The target is the bacterial hydrogenase nickel incorporation protein HypA.

Target sequence: MHELSLLNDLFKKIETVVMDNNAERATHVTVQLGALAHISPNHLREHFDQAKPGTSAENADLEVHLTEQNHPQAQDIMLESIEVE

Starting nanobody, numbered sequentially along the chain: QVQLQESGGGLVQPGGSLRLSCAASGFTFDDFPMSWVRQAPGEGREWVSSISYSGRYTYYAKSVKGRFTIARDNVKNTLYLLMDSLKSDDTAVYYCAKGLGRPLDFFYSWGQGTQVTVSS

Backbone model:
Amino acid sequence: MHELSLLNDLFKKIETVVMDNNAERATHVTVQLGALAHISPNHLREHFDQAKPGTSAENADLEVHLTEQNHPQAQDIMLESIEVE
Amino acid sequence: QVQLQESGGGLVQPGGSLRLSCAASGFTFDDFPMSWVRQAPGEGREWVSSISYSGRYTYYAKSVKGRFTIARDNVKNTLYLLMDSLKSDDTAVYYCAKGLGRPLDFFYSWGQGTQVTVSS
């Protein structure tokens, strides 16, 4: 399933950033959601919340920004920023 | 082809210890979080513990926290569950599961399970 593959890649990237900053966990995650990724921001938040237990983002809030359709990565979920503690 | 093979179960007295292993093949092991899930006779599956991609982040069900330790060896492609202070309530088949750390609805590949029986 394409959506779960995108989420898995996102959580792996989040863990990399948390470890690179010598932090304990993510607290806030901001992503750009490609307009052609075929998932709504609300649907993405729901699946993020269901999938985050057992990851460095277990306690993190998700903020979603939509991209334009002609963006080079319009079919992707891209990590924009992360806050850690 | 994804394969998960659990081992290390057995019969143990209350207060005893066991180490479960899960040998993984057919996928890039460190691309996925891993979990242990158990099922007692006549009950649904219960999430026990999860471990993140690198092994740095671990999470436990309240019923096992402080007694069980999850670990992974990304060189040997093996997941572990070290179980201490075992109680009769821990009696179950224990399954190794691949995927994001959510209870049941997203892509878990599952092993056949290994039986743990805690009785005096």

All structures and effects described here are computational predictions, evaluated at the binding interface rather than measured.

## Trial 1: Leu100Pro and Gly101Ala

Together, Leu100Pro and Gly101Ala in CDR3 are expected to reduce affinity greatly. In the starting design, Leu100 rests against target Asn8 and Ala51, whereas the variant cannot be placed reliably. Both mutations restrict the backbone and may distort the loop. The starting design remains the reference, the best design so far.

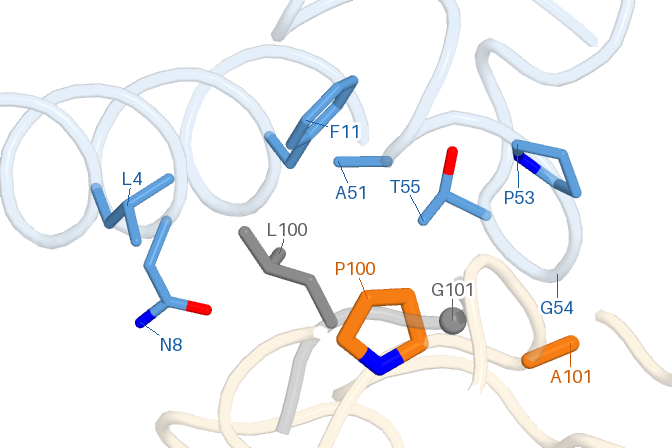
Leu100Pro and Gly101Ala near target Asn8, Ala51 and Pro53, with old side chains gray, new ones orange and target residues blue. Here and below, any dashes link polar atoms that lie close in one sampled model; some don't hold up in repeat predictions, and the text doesn't count them.

## Trial 2: Pro33Ile and Pro103Ala

Pro33Ile in CDR1 with Pro103Ala in CDR3 is expected to enhance affinity. Pro33 only grazes target Asn8, while Ile33 packs against target Thr55, and Ala103 brushes target Gln50. Binder Arg102 also gains a backbone hydrogen bond to target Pro53. Either mutation could be responsible, and both enter the reference.

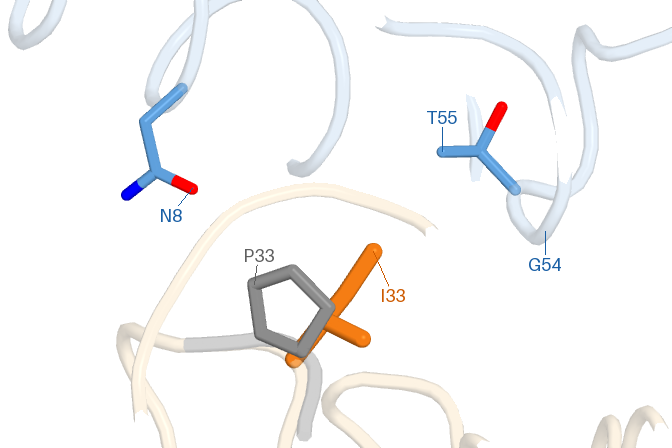
Pro33Ile beside target Asn8, Gly54 and Thr55.

## Trial 3: Tyr53Phe and Phe106Leu

Reduced affinity is expected from Tyr53Phe in CDR2 with Phe106Leu in CDR3. Removing the tyrosine hydroxyl eliminates its hydrogen bonds to target Asn8, and the smaller leucine no longer reaches target Leu4. Either loss may matter, and the reference stands.

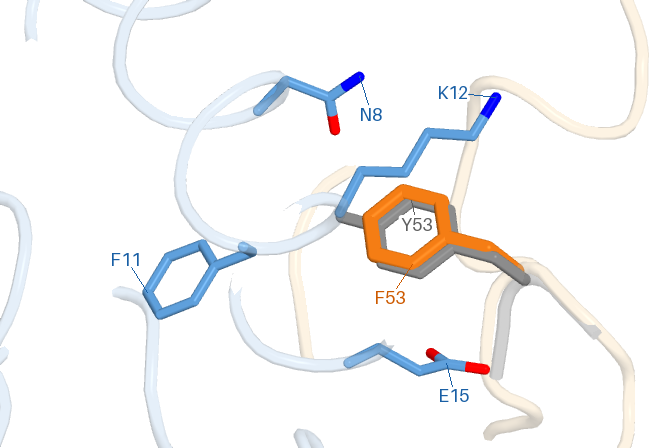
Tyr53Phe among target Asn8, Phe11, Lys12 and Glu15.

## Trial 4: Phe32Ile

Phe32Ile in CDR1 is expected to reduce affinity and is not kept. The phenyl ring lies against Asn8 on a target helix, which isoleucine scarcely reaches. A broad, flat side chain seems to cover this surface better.

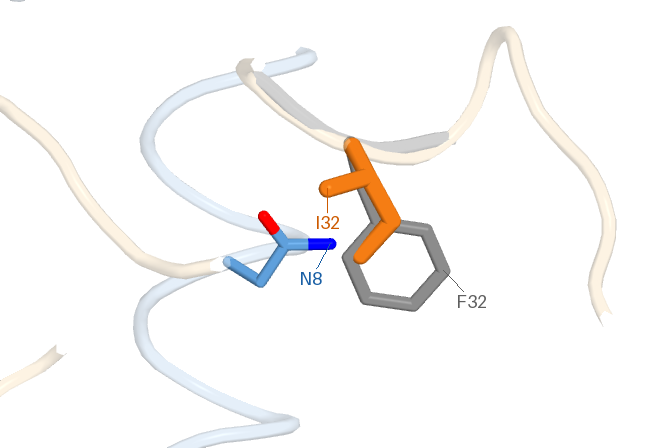
Phe32Ile next to target Asn8.

## Trial 5: Gly101Gln

A large reduction in affinity is expected from Gly101Gln. Glycine skims target Ala51 and the loop from Pro53 to Thr55. Glutamine finds no stable partner, while binder Tyr59 and Arg102 lose hydrogen bonds to that loop region, suggesting that added bulk disturbs the fit. Glycine stays.

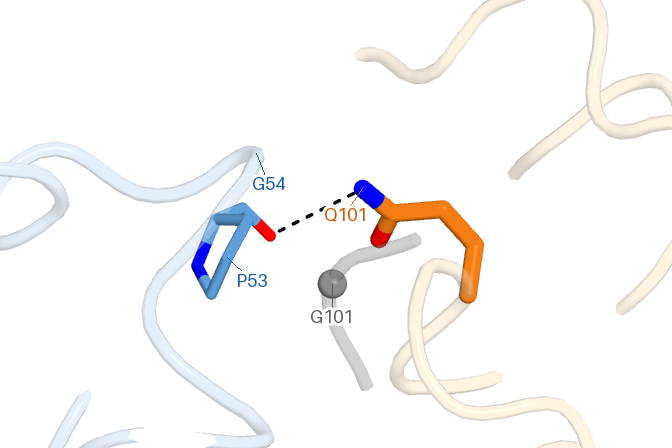
Gly101Gln near target Pro53 and Gly54, with the reference overlaid on the new pose.

## Trial 6: Asp31Ser and Tyr59Phe

Asp31Ser in CDR1 and Tyr59Phe in CDR2 are expected to leave affinity about unchanged. Serine replaces a salt bridge to target Lys12 with a hydrogen bond. Phenylalanine preserves the ring's packing but loses hydrogen bonds to the backbone of target Thr55 and Ser56. These polar contacts appear dispensable, although new packing of binder Leu100 against target Phe11 may compensate. Neither mutation is kept.

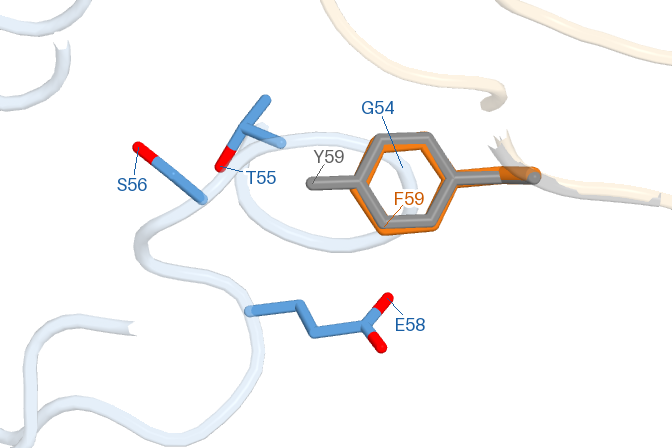
Tyr59Phe beside target Gly54, Thr55, Ser56 and Glu58.

## Trial 7: Arg102Pro

Arg102Pro in CDR3 is expected to enhance affinity and joins the reference. Proline gives up arginine's packing and backbone hydrogen bond with target Pro53, and merely brushes target Gln50. Contacts shift elsewhere: some disappear, while binder Arg56 and Tyr57 gain hydrogen bonds to the backbone of target Ala23 and Glu24, respectively. Proline may therefore help by shaping the loop and reseating the binder.

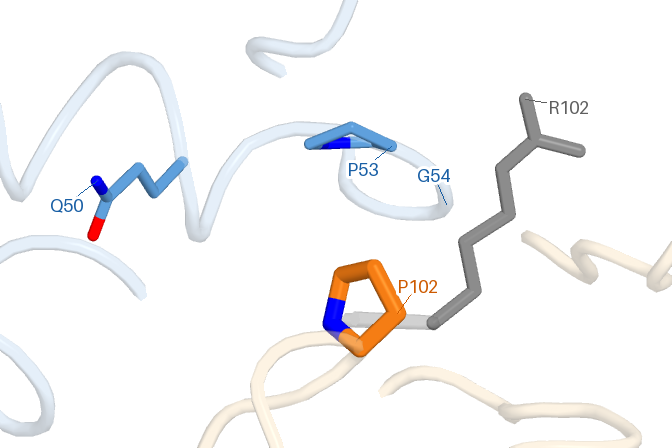
Arg102Pro near target Gln50, Pro53 and Gly54.

## Trial 8: Pro102Thr

At the same position, Pro102Thr is expected to reduce affinity. Threonine restores the contacts with target Pro53, but binder Arg56 loses its hold on target Met19 and Ala23. As with arginine, bonding to Pro53 seems less valuable than the arrangement proline supports, and proline stays.

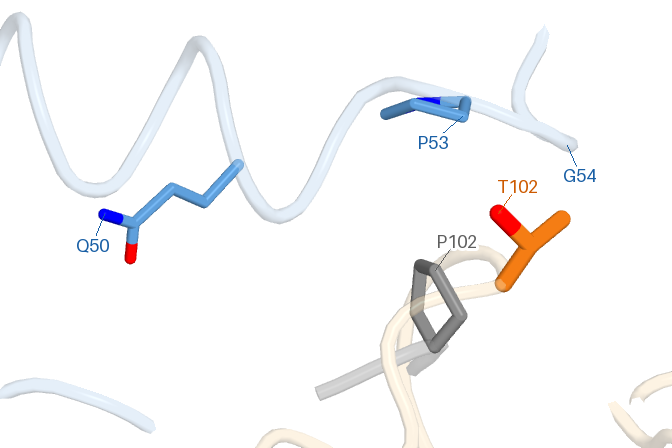
Pro102Thr near target Gln50, Pro53 and Gly54.

## Trial 9: Asp31Glu and Phe106Tyr

Little change in affinity is expected from Asp31Glu with Phe106Tyr. Glutamate loses the salt bridge to target Lys12. Tyrosine retains most of the ring's packing and adds hydrogen bonds to target His47 and Gln50. The effects may cancel or each be small, and the reference is unchanged.

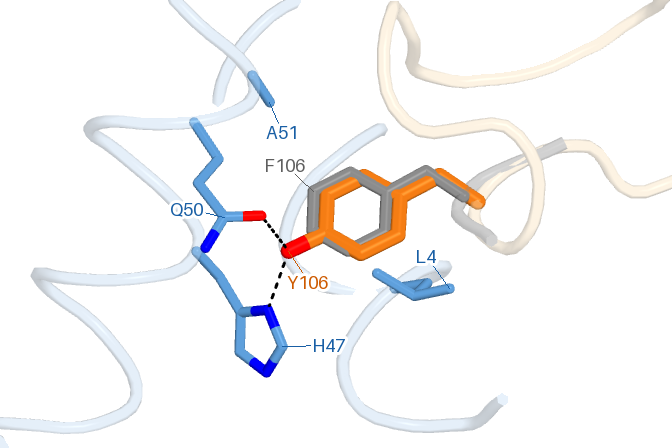
Phe106Tyr among target Leu4, His47, Gln50 and Ala51.

## Trial 10: Ser54Arg and Gly55Asn

Ser54Arg and Gly55Asn in CDR2 are expected to reduce affinity sharply and are discarded. Ser54 hydrogen-bonds to target Glu15 through both backbone and hydroxyl, with Gly55 close by. The variant has no dependable modelled placement. Although arginine complements glutamate's charge, this turn may lack room for larger residues.

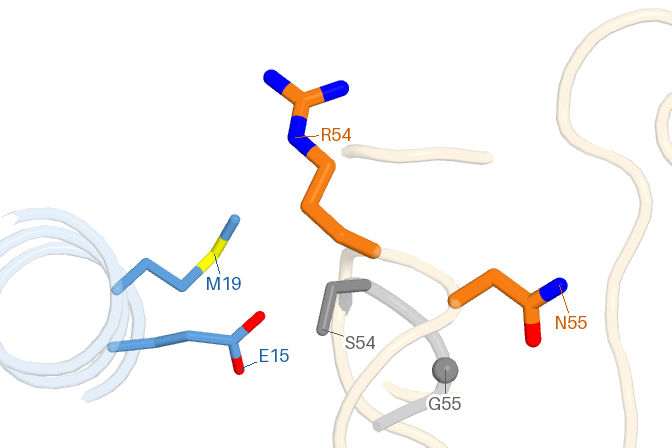
Ser54Arg and Gly55Asn near target Glu15 and Met19.

## Trial 11: Tyr57Leu

Tyr57Leu in CDR2 is expected to reduce affinity greatly. Tyrosine spans target Glu15, Arg25, Thr55 and Ser56 and hydrogen-bonds to the backbone of target Glu24. Leucine keeps only the Thr55 and Ser56 contacts, presumably lacking the reach and hydroxyl to bridge helix, strand and loop. Tyrosine is retained.

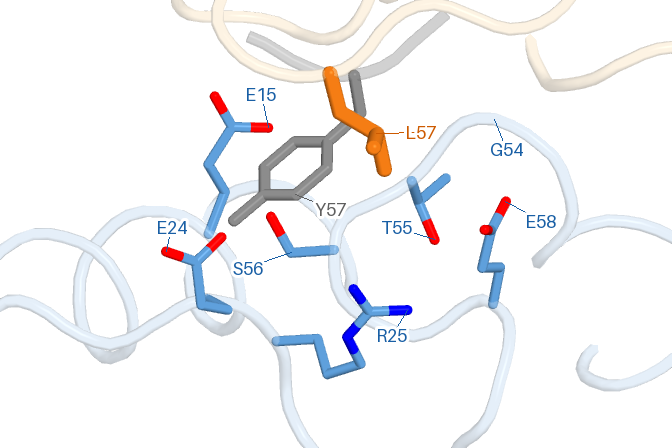
Tyr57Leu among target Glu15, Glu24, Arg25, Thr55 and Ser56.

## Trial 12: Tyr59Phe and Leu100Pro

Combining Tyr59Phe with Leu100Pro is expected to reduce affinity severely, so neither is kept. Leu100 covers target Leu7, Asn8, Phe11 and Ala51, of which proline reaches only Ala51. Phe59 still lies against the target loop. Lost hydrophobic packing at position 100 is a plausible cause, though the mutation is not tested alone.

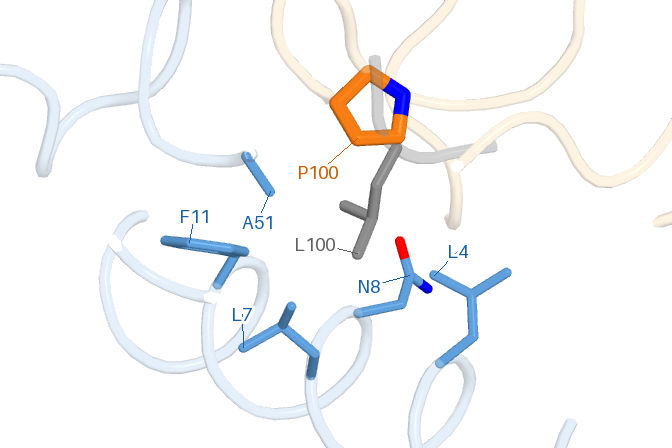
Leu100Pro near target Leu7, Asn8, Phe11 and Ala51.

## Trial 13: Arg56Tyr and Leu100Arg

Greatly reduced affinity is expected from Arg56Tyr with Leu100Arg. In the reference, which stands, Arg56 contacts target Met19 and Ala23, and Leu100 occupies a largely nonpolar patch. Burying a charge there could be costly, but no reliable complex is predicted to show either mutation's effect.

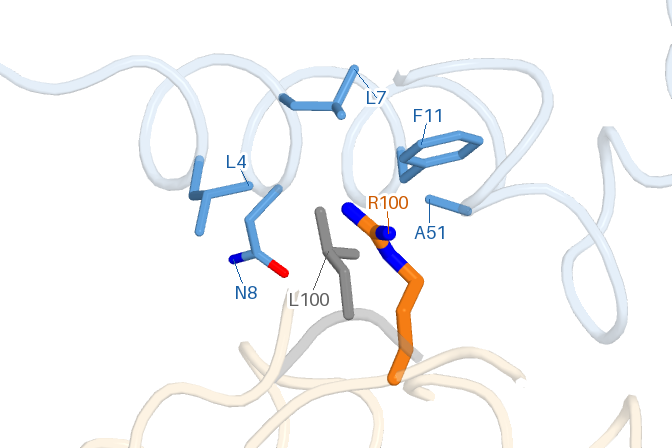
Leu100Arg overlaid on the reference pose, near target Leu7, Asn8, Phe11 and Ala51.

## Trial 14: Gly55Ser and Phe106Trp

Gly55Ser with Phe106Trp is expected to reduce affinity strongly and is set aside. Serine loses glycine's faint contact with target Glu15, tryptophan trades target Ala51 for Leu7, and binder Asp30 loses its hydrogen bond to target Lys12. These modest shifts do not explain so large an effect.

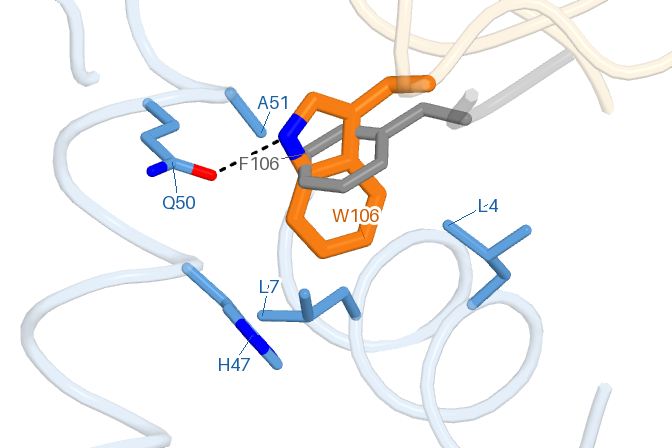
Phe106Trp among target Leu4, Leu7, His47, Gln50 and Ala51.

## Trial 15: Gly101Gln

Now beside binder Pro102, Gly101Gln is again expected to reduce affinity greatly. Glutamine this time packs against target Ala51 and Pro53 and bonds to the latter's backbone. Despite other gains, binder Asp30, Arg56 and Tyr57 lose hydrogen bonds, suggesting that the side chain displaces the binder. Glycine stays.

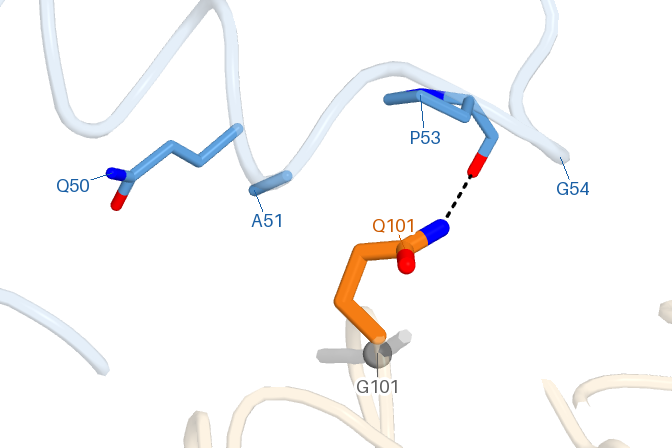
Gly101Gln beside target Gln50, Ala51, Pro53 and Gly54.

## Trial 16: Ala103Pro and Tyr108Thr

Enhanced affinity is expected from Ala103Pro with Tyr108Thr in CDR3, and both are carried forward. Unlike alanine, the restored proline packs against target Gln50. Threonine gives up tyrosine's packing and hydrogen bond with target Leu4. A better loop shape may outweigh that loss, but the contributions cannot be separated.

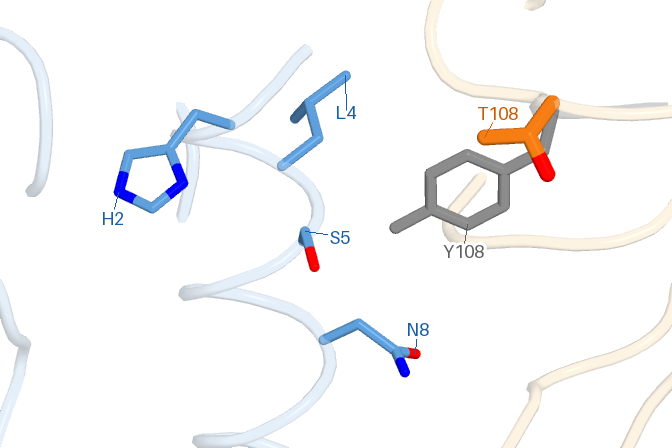
Tyr108Thr near target His2, Leu4, Ser5 and Asn8.

## Trial 17: Tyr53Phe and Phe106Leu

Repeated on the new reference, Tyr53Phe and Phe106Leu are still expected to reduce affinity. Phe53 keeps its packing but loses the hydrogen bonds to target Asn8. Leu106 loses target His47 and only grazes target Leu4, Gln50 and Ala51. Both losses may contribute, and neither mutation is adopted.

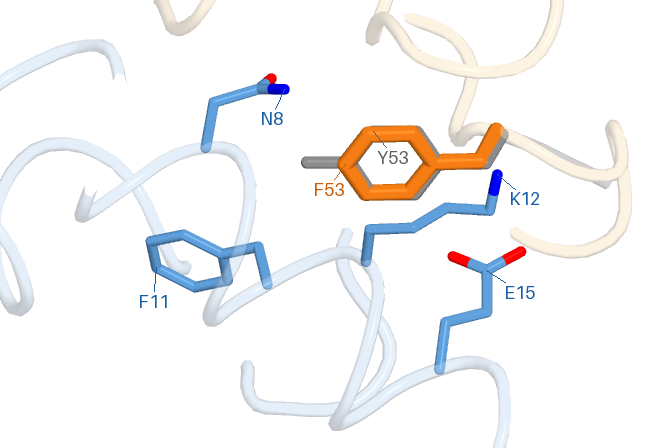
Tyr53Phe beside target Asn8, Phe11, Lys12 and Glu15.

## Trial 18: Asp31Tyr and Pro103Ala

Asp31Tyr with Pro103Ala is expected to leave affinity much the same. Tyrosine exchanges the salt bridge for packing against target Lys12 and Asp9 and a hydrogen bond to Asp9, while its backbone still bonds to target Asn8. Alanine loses the contact with target Gln50. The changes may balance, and the reference stands.

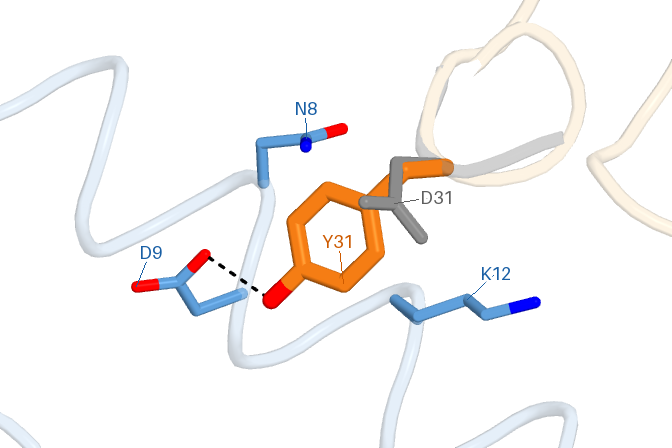
Asp31Tyr near target Asn8, Asp9 and Lys12.

## The best design and what HypA favors

The best design comes from trial 16. It differs from the start by Pro33Ile, Arg102Pro and Tyr108Thr, which together are expected to enhance affinity greatly.

Final sequence: QVQLQESGGGLVQPGGSLRLSCAASGFTFDDFIMSWVRQAPGEGREWVSSISYSGRYTYYAKSVKGRFTIARDNVKNTLYLLMDSLKSDDTAVYYCAKGLGPPLDFFTSWGQGTQVTVSS

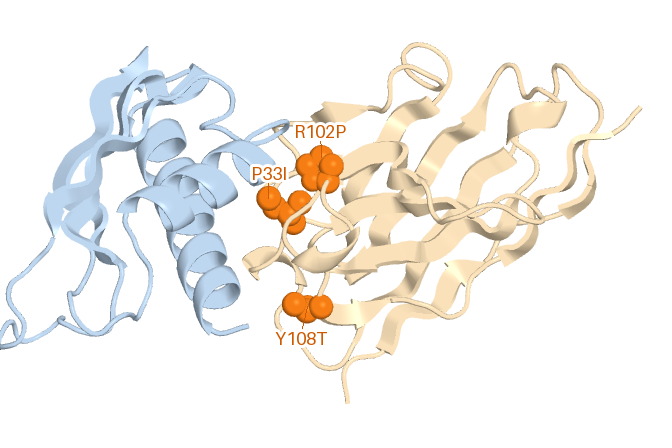
The final complex, with HypA pale blue, the binder pale orange and side chains that differ from the start as orange spheres.

The predictions favor a binder that grips the target helix around Asn8, Phe11 and Glu15 while reaching the His47 to Ser56 region. In CDR2, this means small hydrogen-bonding serines at 52 and 54 facing target Glu15, and tyrosines at 53 and 57 supplying both ring and hydroxyl. CDR1 favors an aromatic ring at 32. CDR3 favors hydrophobic leucine at 100, glycine at 101, proline at 102 and phenylalanine, or possibly tyrosine, at 106. Binder positions 31 and 103 and the Tyr59 hydroxyl appear more permissive, on evidence from paired mutations.

The predictions argue against shorter aliphatic side chains at 32 and 57 and bulk at 101. Paired trials also caution against proline or charge at 100, larger residues at 54 and 55, and leucine or tryptophan at 106. Extra hydrogen bonds to target Pro53 seem a poor exchange when they unsettle the CDR2 contacts.